User: The target is single-stranded DNA-binding protein from Campylobacterales: MFNKVILLGNLTRDIELKNAGGLMIGAAGIAVTRKFSGANGEKREETCFIDITFFGRQAEIANQYLNKGSKVLVEGRLKFDQWQDQNGNNRSKHSVVVESMEMLGNQNEPRNPQQAQTNRQNRPKQNIDVDMDDQEIPF

The starting design is a 93-residue minibinder: SPLTFEEFFGAAKDPTRYRQLMRIFREIANDPRYSAEMRRNARILGNFAAQVRRAFRRGTADWDEIHEFYRLLLAEEGMEALAAEAGRRFRAQ

In silico complex, binder last:
């Protein structure tokens, strides 16, 4: 069996960086626009939207260098999730788990290699309070 | 079948089930018979369970947010295999 998705498009939002158990997770969306001629010769556009997810070092790099509107080539696998929310409603979502990424256009290396090496641009979104009294810290 | 979100979330709320689950993750993380990937993933899920436990103790736990993070973690390479092993052990106790 085989599962591969290749998308060339623009980010729909800034990367949201999250920390879950020490794993960095970068969440965003990608818009891919297709231009074509309609039956009457008129010019048409069709835009496909899908969420994309980066893990680990790629998430940090994506957060550091990419913004809403940035042009990227992503390669990954299609992921389908199904769940019930806390109200009992069935939910489902397709997304792409990014396996490799290439930044396109006029993106640069870090503005200054020294500055990039020492620069923490964003704190991960605190999804959970980390300063608390706990019975046990396992790791 | 993989450790379900309901099992994970419920364990983070209950000290006895939390200790049970954390023991399982610790045992996997420290057992060289598992691959490095399995051991790493056990540490990640164990740390995430601790994050969730702390959120419950502080009254900041949010079901939708924690569930989203759980689904995202399961997309990490090899994490479903870890969740399957942890689920099997958790239910056997």
């Amino acid at each position: 069996m085989f599962n591969k998705v290749i998308l060339l498009g623009n980010l729909t939002r800034d990367i949201e960086l999250k920390n879950a158990g020490g794993l960095m997770i970068g969440a965003a969306g990608i818009a891919v626009t297709r231009k074509f001629s309609g039956a009457n010769g008129e010019k048409r556009e069709e835009t496909c939207f899908i969420d994309i997810t980066f893990f680990g070092r790629q998430a940090e790099i994506a957060n550091q260098y990419l913004n809403k509107g940035s042009k990227v080539l992503v390669e990954g696998r299609l992921k389908f999730d199904q769940w019930q929310d806390q109200n009992g409603n069935n939910r489902s979502k397709h997304s792409v788990v990014v396996e490799s990424m290439e930044m396109l256009g006029n993106q640069n290396e870090p503005r200054n290699p020294q500055q990039a090496q020492t620069n923490r641009q964003n704190r991960p979104k605190q999804n959970i309070d980390v300063d608390m009294d706990d019975q046990e810290i396992p790791f | 079948s993989p450790l379900t979100f309901e099992e994970f979330f419920g364990a983070a709320k209950d000290p006895t089930r939390y200790r049970q689950l954390m023991r399982i993750f610790r045992e996997i993380a420290n057992d060289p018979r598992y691959s490095a990937e399995m051991r790493r993933n056990a540490r990640i899920l164990g740390n995430f369970a601790a994050q969730v436990r702390r959120a419950f103790r502080r009254g900041t736990a949010d079901w939708d947010e924690i569930h989203e993070f759980y689904r995202l973690l399961l997309a990490e390479e090899g994490m479903e295999a870890l969740a399957a092993e942890a689920g099997r052990r958790f239910r056997a106790q």

Where do they meet?

Model: Binder helix 4 lies across the target's strands, touching I25, T53, F55, K79, D81 and W83. Helix 3 meets target N19, A20 and G21, plus the acidic tail ending at F139. All structures and binding effects here are computed, with none measured experimentally.

User: Is binding lost with F25I and A75Q in the binder?

Model: Yes, predicted binding declines. In helix 2, I25 loses the contact F25 makes with target F139. In helix 4, Q75 trades a backbone hydrogen bond to target R77 for bonds to T53, D81 and S95, while binder W63 and E68 lose their partners. The new bonds apparently fail to cover those losses. The starting design remains the template for further changes.

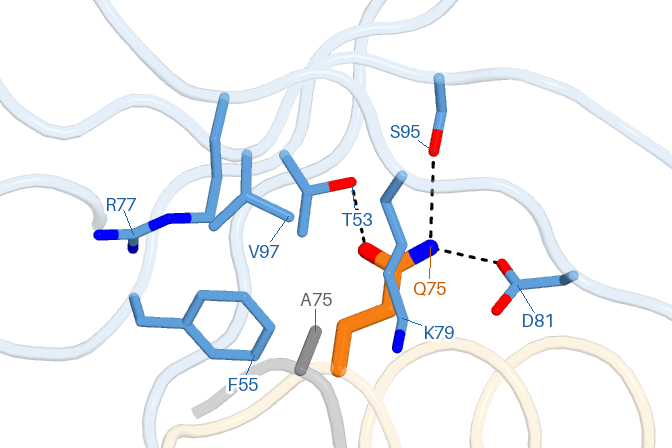
A75Q beside target T53, D81 and S95, with the old side chain gray, the new one orange and target residues blue. These views use one predicted model apiece and draw its polar contacts as dashes; only those that persist from model to model count as bonds in the text.

User: Would the R53L, E76V mutant be preferred over the template?

Model: Yes, it is predicted to bind better and becomes the template. In helix 3, L53 gives up only a faint contact with target D134. Position 76, in the loop after helix 4, moves from target L23 to F55 as the binder shifts. Valine plausibly suits this hydrophobic patch better than charged glutamate, though either change could contribute.

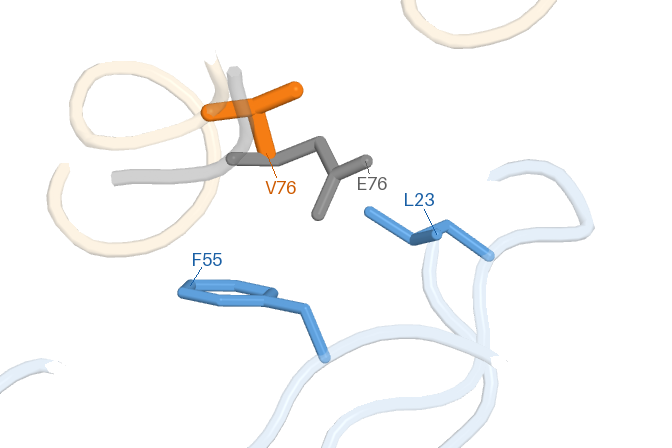
E76V with target L23 and F55.

User: Do Q51V and H67M give the target a stronger partner?

Model: No, a weaker one by prediction, so the template stays. Binder Q51, in helix 3, hydrogen-bonds to the backbone of target N19 and G21. Valine's side chain cannot, and rests on target I128 instead. M67, in helix 4, keeps histidine's contact with target W83. The missing bonds are a likely cost, despite new ones to target Q84 and Q86.

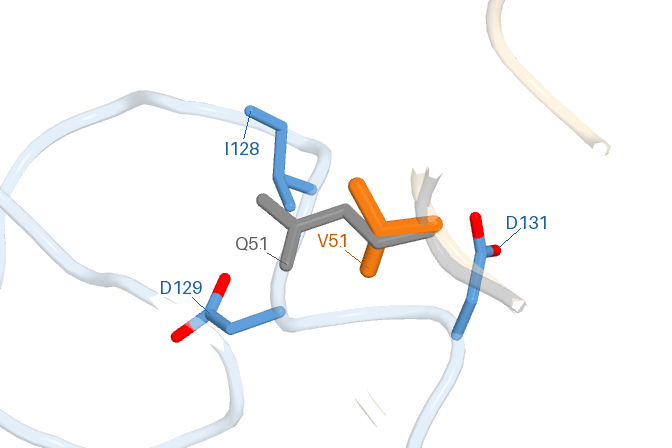
Q51V near target I128, D129 and D131, with the old binder laid onto the new pose.

User: Explain briefly how F48K and Q51Y change binding.

Model: They erode predicted binding severely and are dropped. In the template, F48 on helix 3 covers target A20, between the residues Q51 bonds to. The mutant cannot be placed reliably, so its contacts are unknown. A charge and a bulky ring may fit this small turn poorly.

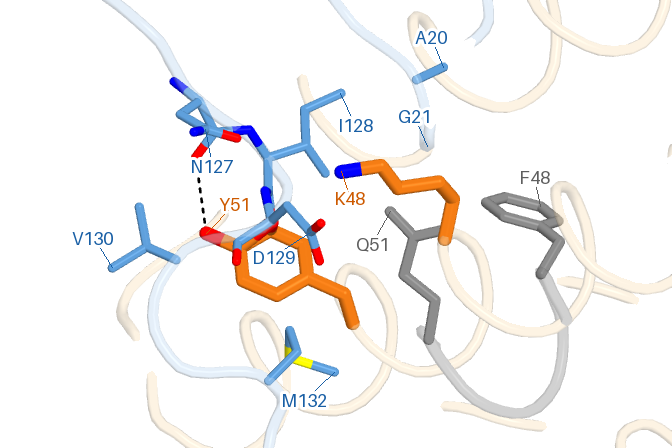
Q51Y and F48K with target A20, G21 and I128.

User: Is binding lost with R54V and R71K?

Model: Yes, modelled binding declines, and neither is kept. Position 54 in helix 3 goes from grazing target D133 and D134 to resting on V130. In helix 4, K71 retains arginine's backbone hydrogen bond to target K79 and its packing against D81 and W83. These contacts don't explain the decline.

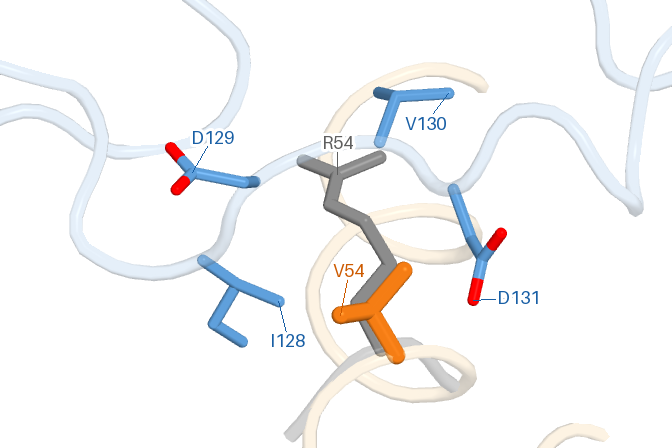
R54V near target D129, V130 and D131, with the old binder superimposed on the new pose.

User: Would R54I with R58T be preferred over the template?

Model: No, the two designs are predicted to bind about equally, so the template stands. Both helix 3 arginines only brush the target's acidic tail, and their replacements find no lasting contact. R54 seems dispensable, which casts suspicion on R71K in the previous mutant.

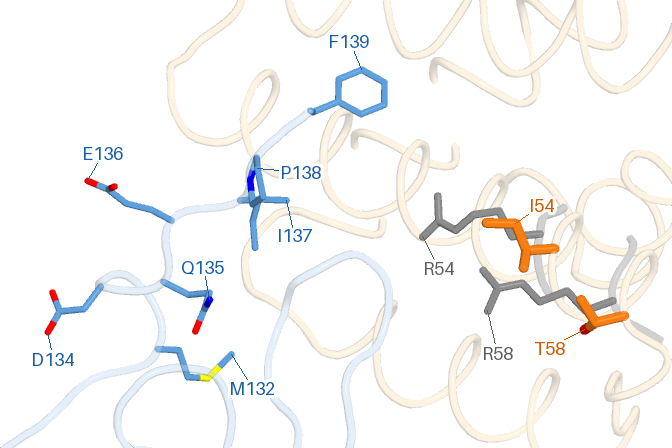
R54I and R58T with target D134, Q135 and E136.

User: Do I44S and R71F make a stronger partner?

Model: No, a much weaker one is expected, and both are discarded. In helix 3, I44 leans on target L23, whereas the small, polar serine scarcely reaches G21. F71 keeps arginine's partners, but the binder shifts. Losing hydrophobic cover on L23, or positive charge beside target D81, could be responsible.

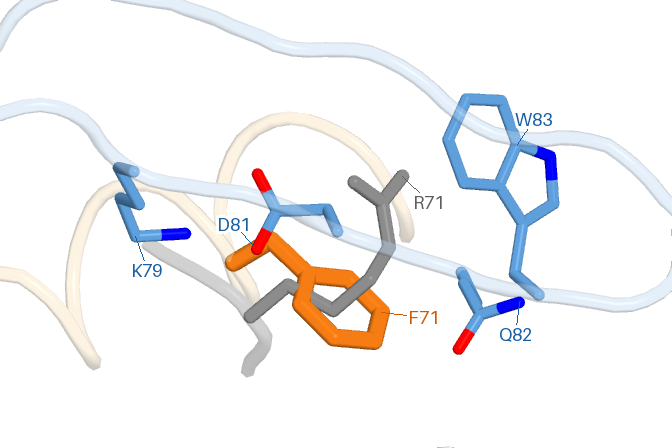
R71F with target K79, D81 and W83.

User: How do N47W and F48V change binding?

Model: They sharply erode computed binding, leaving the template unchanged. In helix 3, N47 touches target G21 and F139, while tryptophan spreads over N19, A20, G21 and K125. V48 hardly reaches target A20, the binder moves, and its Q51 loses both hydrogen bonds. Redistributing bulk here probably spoils the fit around the turn.

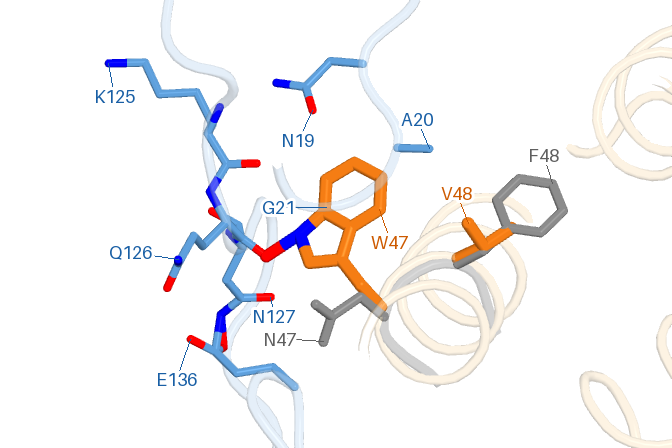
N47W and F48V near target N19, A20 and G21, with the old binder laid onto the new pose.

User: Is binding lost with Q51V and R71W?

Model: Yes, predicted binding falls steeply, so neither carries forward. No dependable arrangement emerges from which to read contacts. Chemically, the pair removes both the amide that bonds to target N19 and G21 and the charge beside D81, which may be too much together.

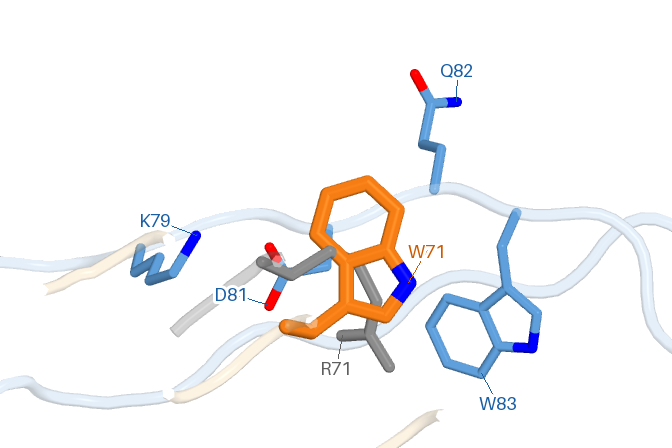
R71W with target K79, D81 and W83.

User: Would the R54A, R58K mutant be preferred?

Model: No, modelled binding is about the same, and the template stays. In place of the arginines' glancing contacts, A54 touches target D131 and K58 forms a salt bridge with D129. Binder A29 also meets target F139. Extra contacts with this tail seem to count for little, perhaps because it is flexible.

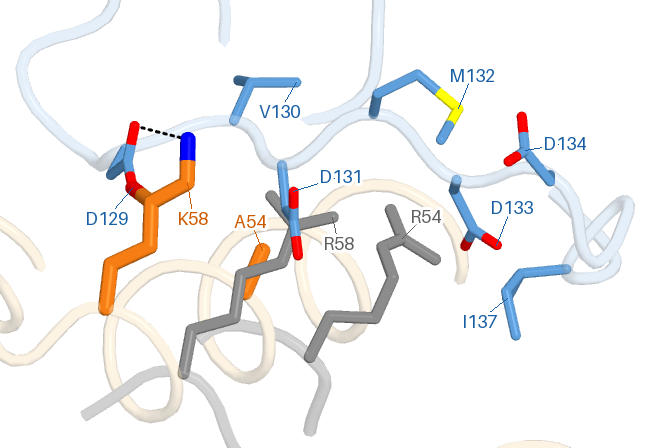
R54A and R58K with target D129, D131 and D134.

User: Do R54W and L73W give the target a stronger partner?

Model: No, a far weaker one in the prediction, so both are dropped. W54 merely grazes the tail, now at target Q135. W73, in helix 4, touches target A20 as leucine does, but the binder is displaced. Since position 54 tolerates isoleucine and alanine, crowding at 73 is a plausible but unproven cause.

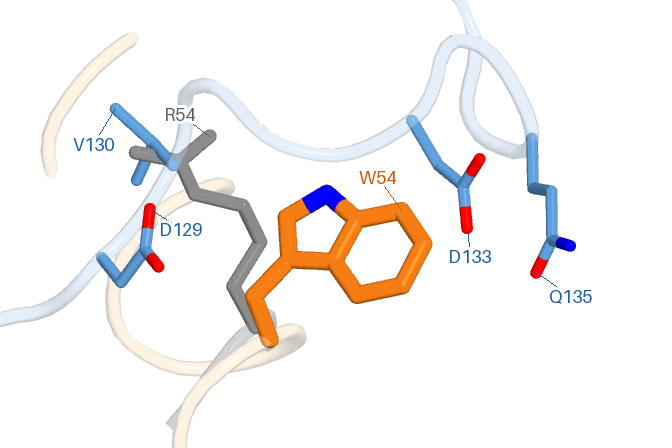
R54W near target D133 and Q135, with the old binder superimposed on the new pose.

User: What do F48L and L73Q do to binding?

Model: They greatly erode predicted binding and are not kept. Binder F48 and L73 both press on target A20. The smaller L48 still reaches it and Q73 hydrogen-bonds to its backbone, but the binder repositions. A polar bond seems a poor substitute for snug hydrophobic packing around that alanine.

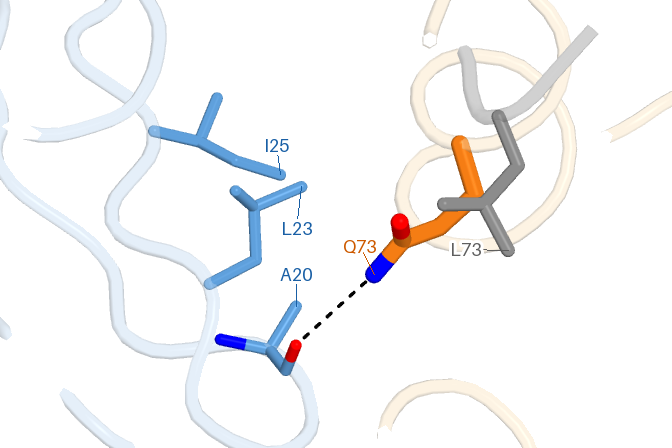
L73Q with target A20, L23 and I25.

User: Is binding lost with W63Y and R71T?

Model: Yes, it is expected to decline, so the template holds. In helix 4, W63 spans target D85 and Q86, while tyrosine reaches only Q86. T71 keeps target D81 but loses W83 and the bond to K79, and the binder shifts. Both smaller side chains cover less of the target, which may explain the result.

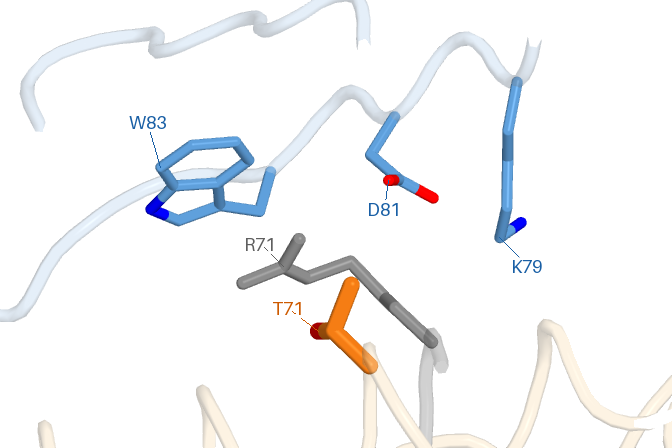
R71T with target K79, D81 and W83.

User: Would F48W with H67Y be preferred?

Model: No, the template is predicted to bind far better and stays. W48 still meets target A20 and Y67 still meets W83, but the binder settles differently. The larger rings may push it out of position, though the contacts alone don't account for so large a loss.

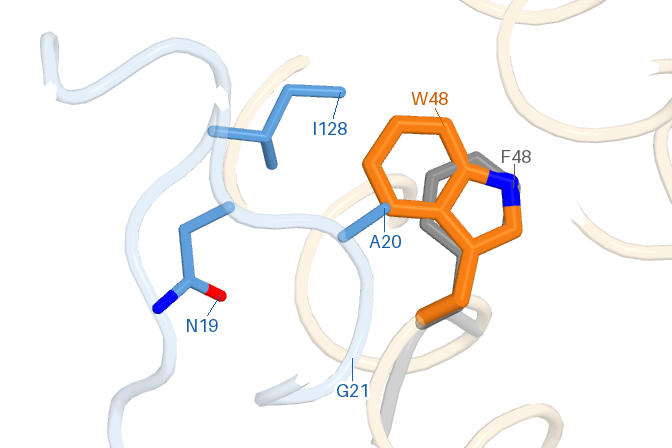
F48W near target N19, A20 and G21, with the old binder laid onto the new pose.

User: Do H67L and R71Y make a stronger partner?

Model: No, a weaker one as modelled, and neither is adopted. L67 keeps target W83, and Y71 keeps K79, D81 and W83, although the binder moves. The unchanged partners offer no clear explanation. Arginine's flat, charged end may particularly suit a site with both an aspartate and a tryptophan.

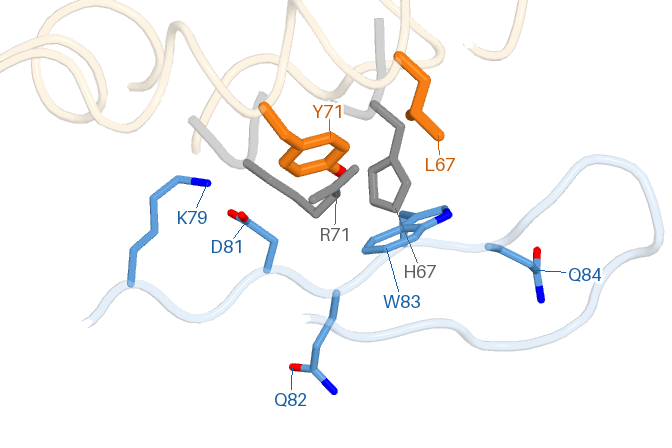
R71Y and H67L with target K79, D81 and W83.

User: Explain briefly how L72K and V76Y change binding.

Model: They boost predicted binding, and this mutant becomes the template. Loop residue Y76 spans target L23 and F55, where valine reaches only F55. In helix 4, K72 keeps leucine's contacts with target I25 and T53, loses F55 and sits near the like-charged K93. The binder shifts, bringing its I44 onto target G21 and its Q51 onto A20. Tyrosine's broader coverage may outweigh the repulsion, but neither change is tested alone.

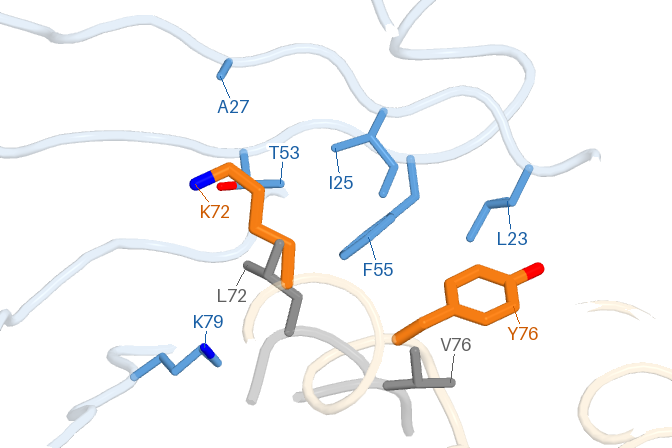
L72K and V76Y with target L23, I25, T53 and F55.

User: Which design is best overall?

Model: The one carrying R53L, L72K and E76Y, reached by way of valine, is predicted to bind far better than the start: SPLTFEEFFGAAKDPTRYRQLMRIFREIANDPRYSAEMRRNARILGNFAAQVLRAFRRGTADWDEIHEFYRKLLAYEGMEALAAEAGRRFRAQ

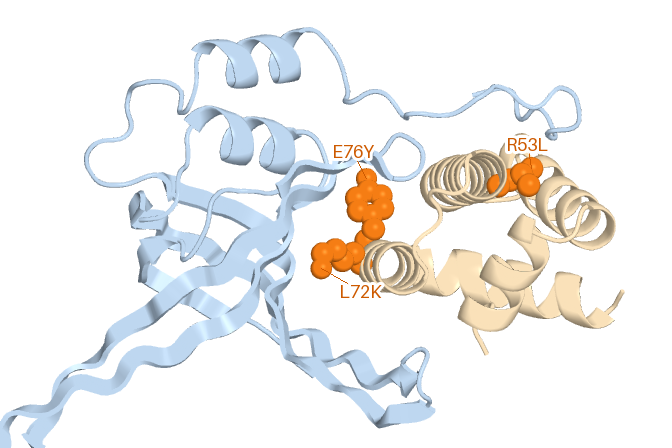
The final complex, with the target pale blue, the binder pale orange and side chains that differ from the start as orange spheres.

User: What does this target want from a binder?

Model: The predictions favor a close fit around target N19 to L23, with hydrophobic binder I44, F48 and L73, a compact N47, and Q51 bonding to the target's backbone. Along the strands, they favor binder R71 against D81 and W83, H67 on W83, and W63 over D85 and Q86. Binder position 76 appears to suit an uncharged side chain broad enough to cover target L23 and F55, while 72 accepts lysine against I25 and T53.

Because the changes come in pairs, these preferences are inferences. They argue against resizing binder F48, making 73 bulky or polar, replacing Q51 or R71, or relying on contacts from 54 and 58 to the target's acidic tail.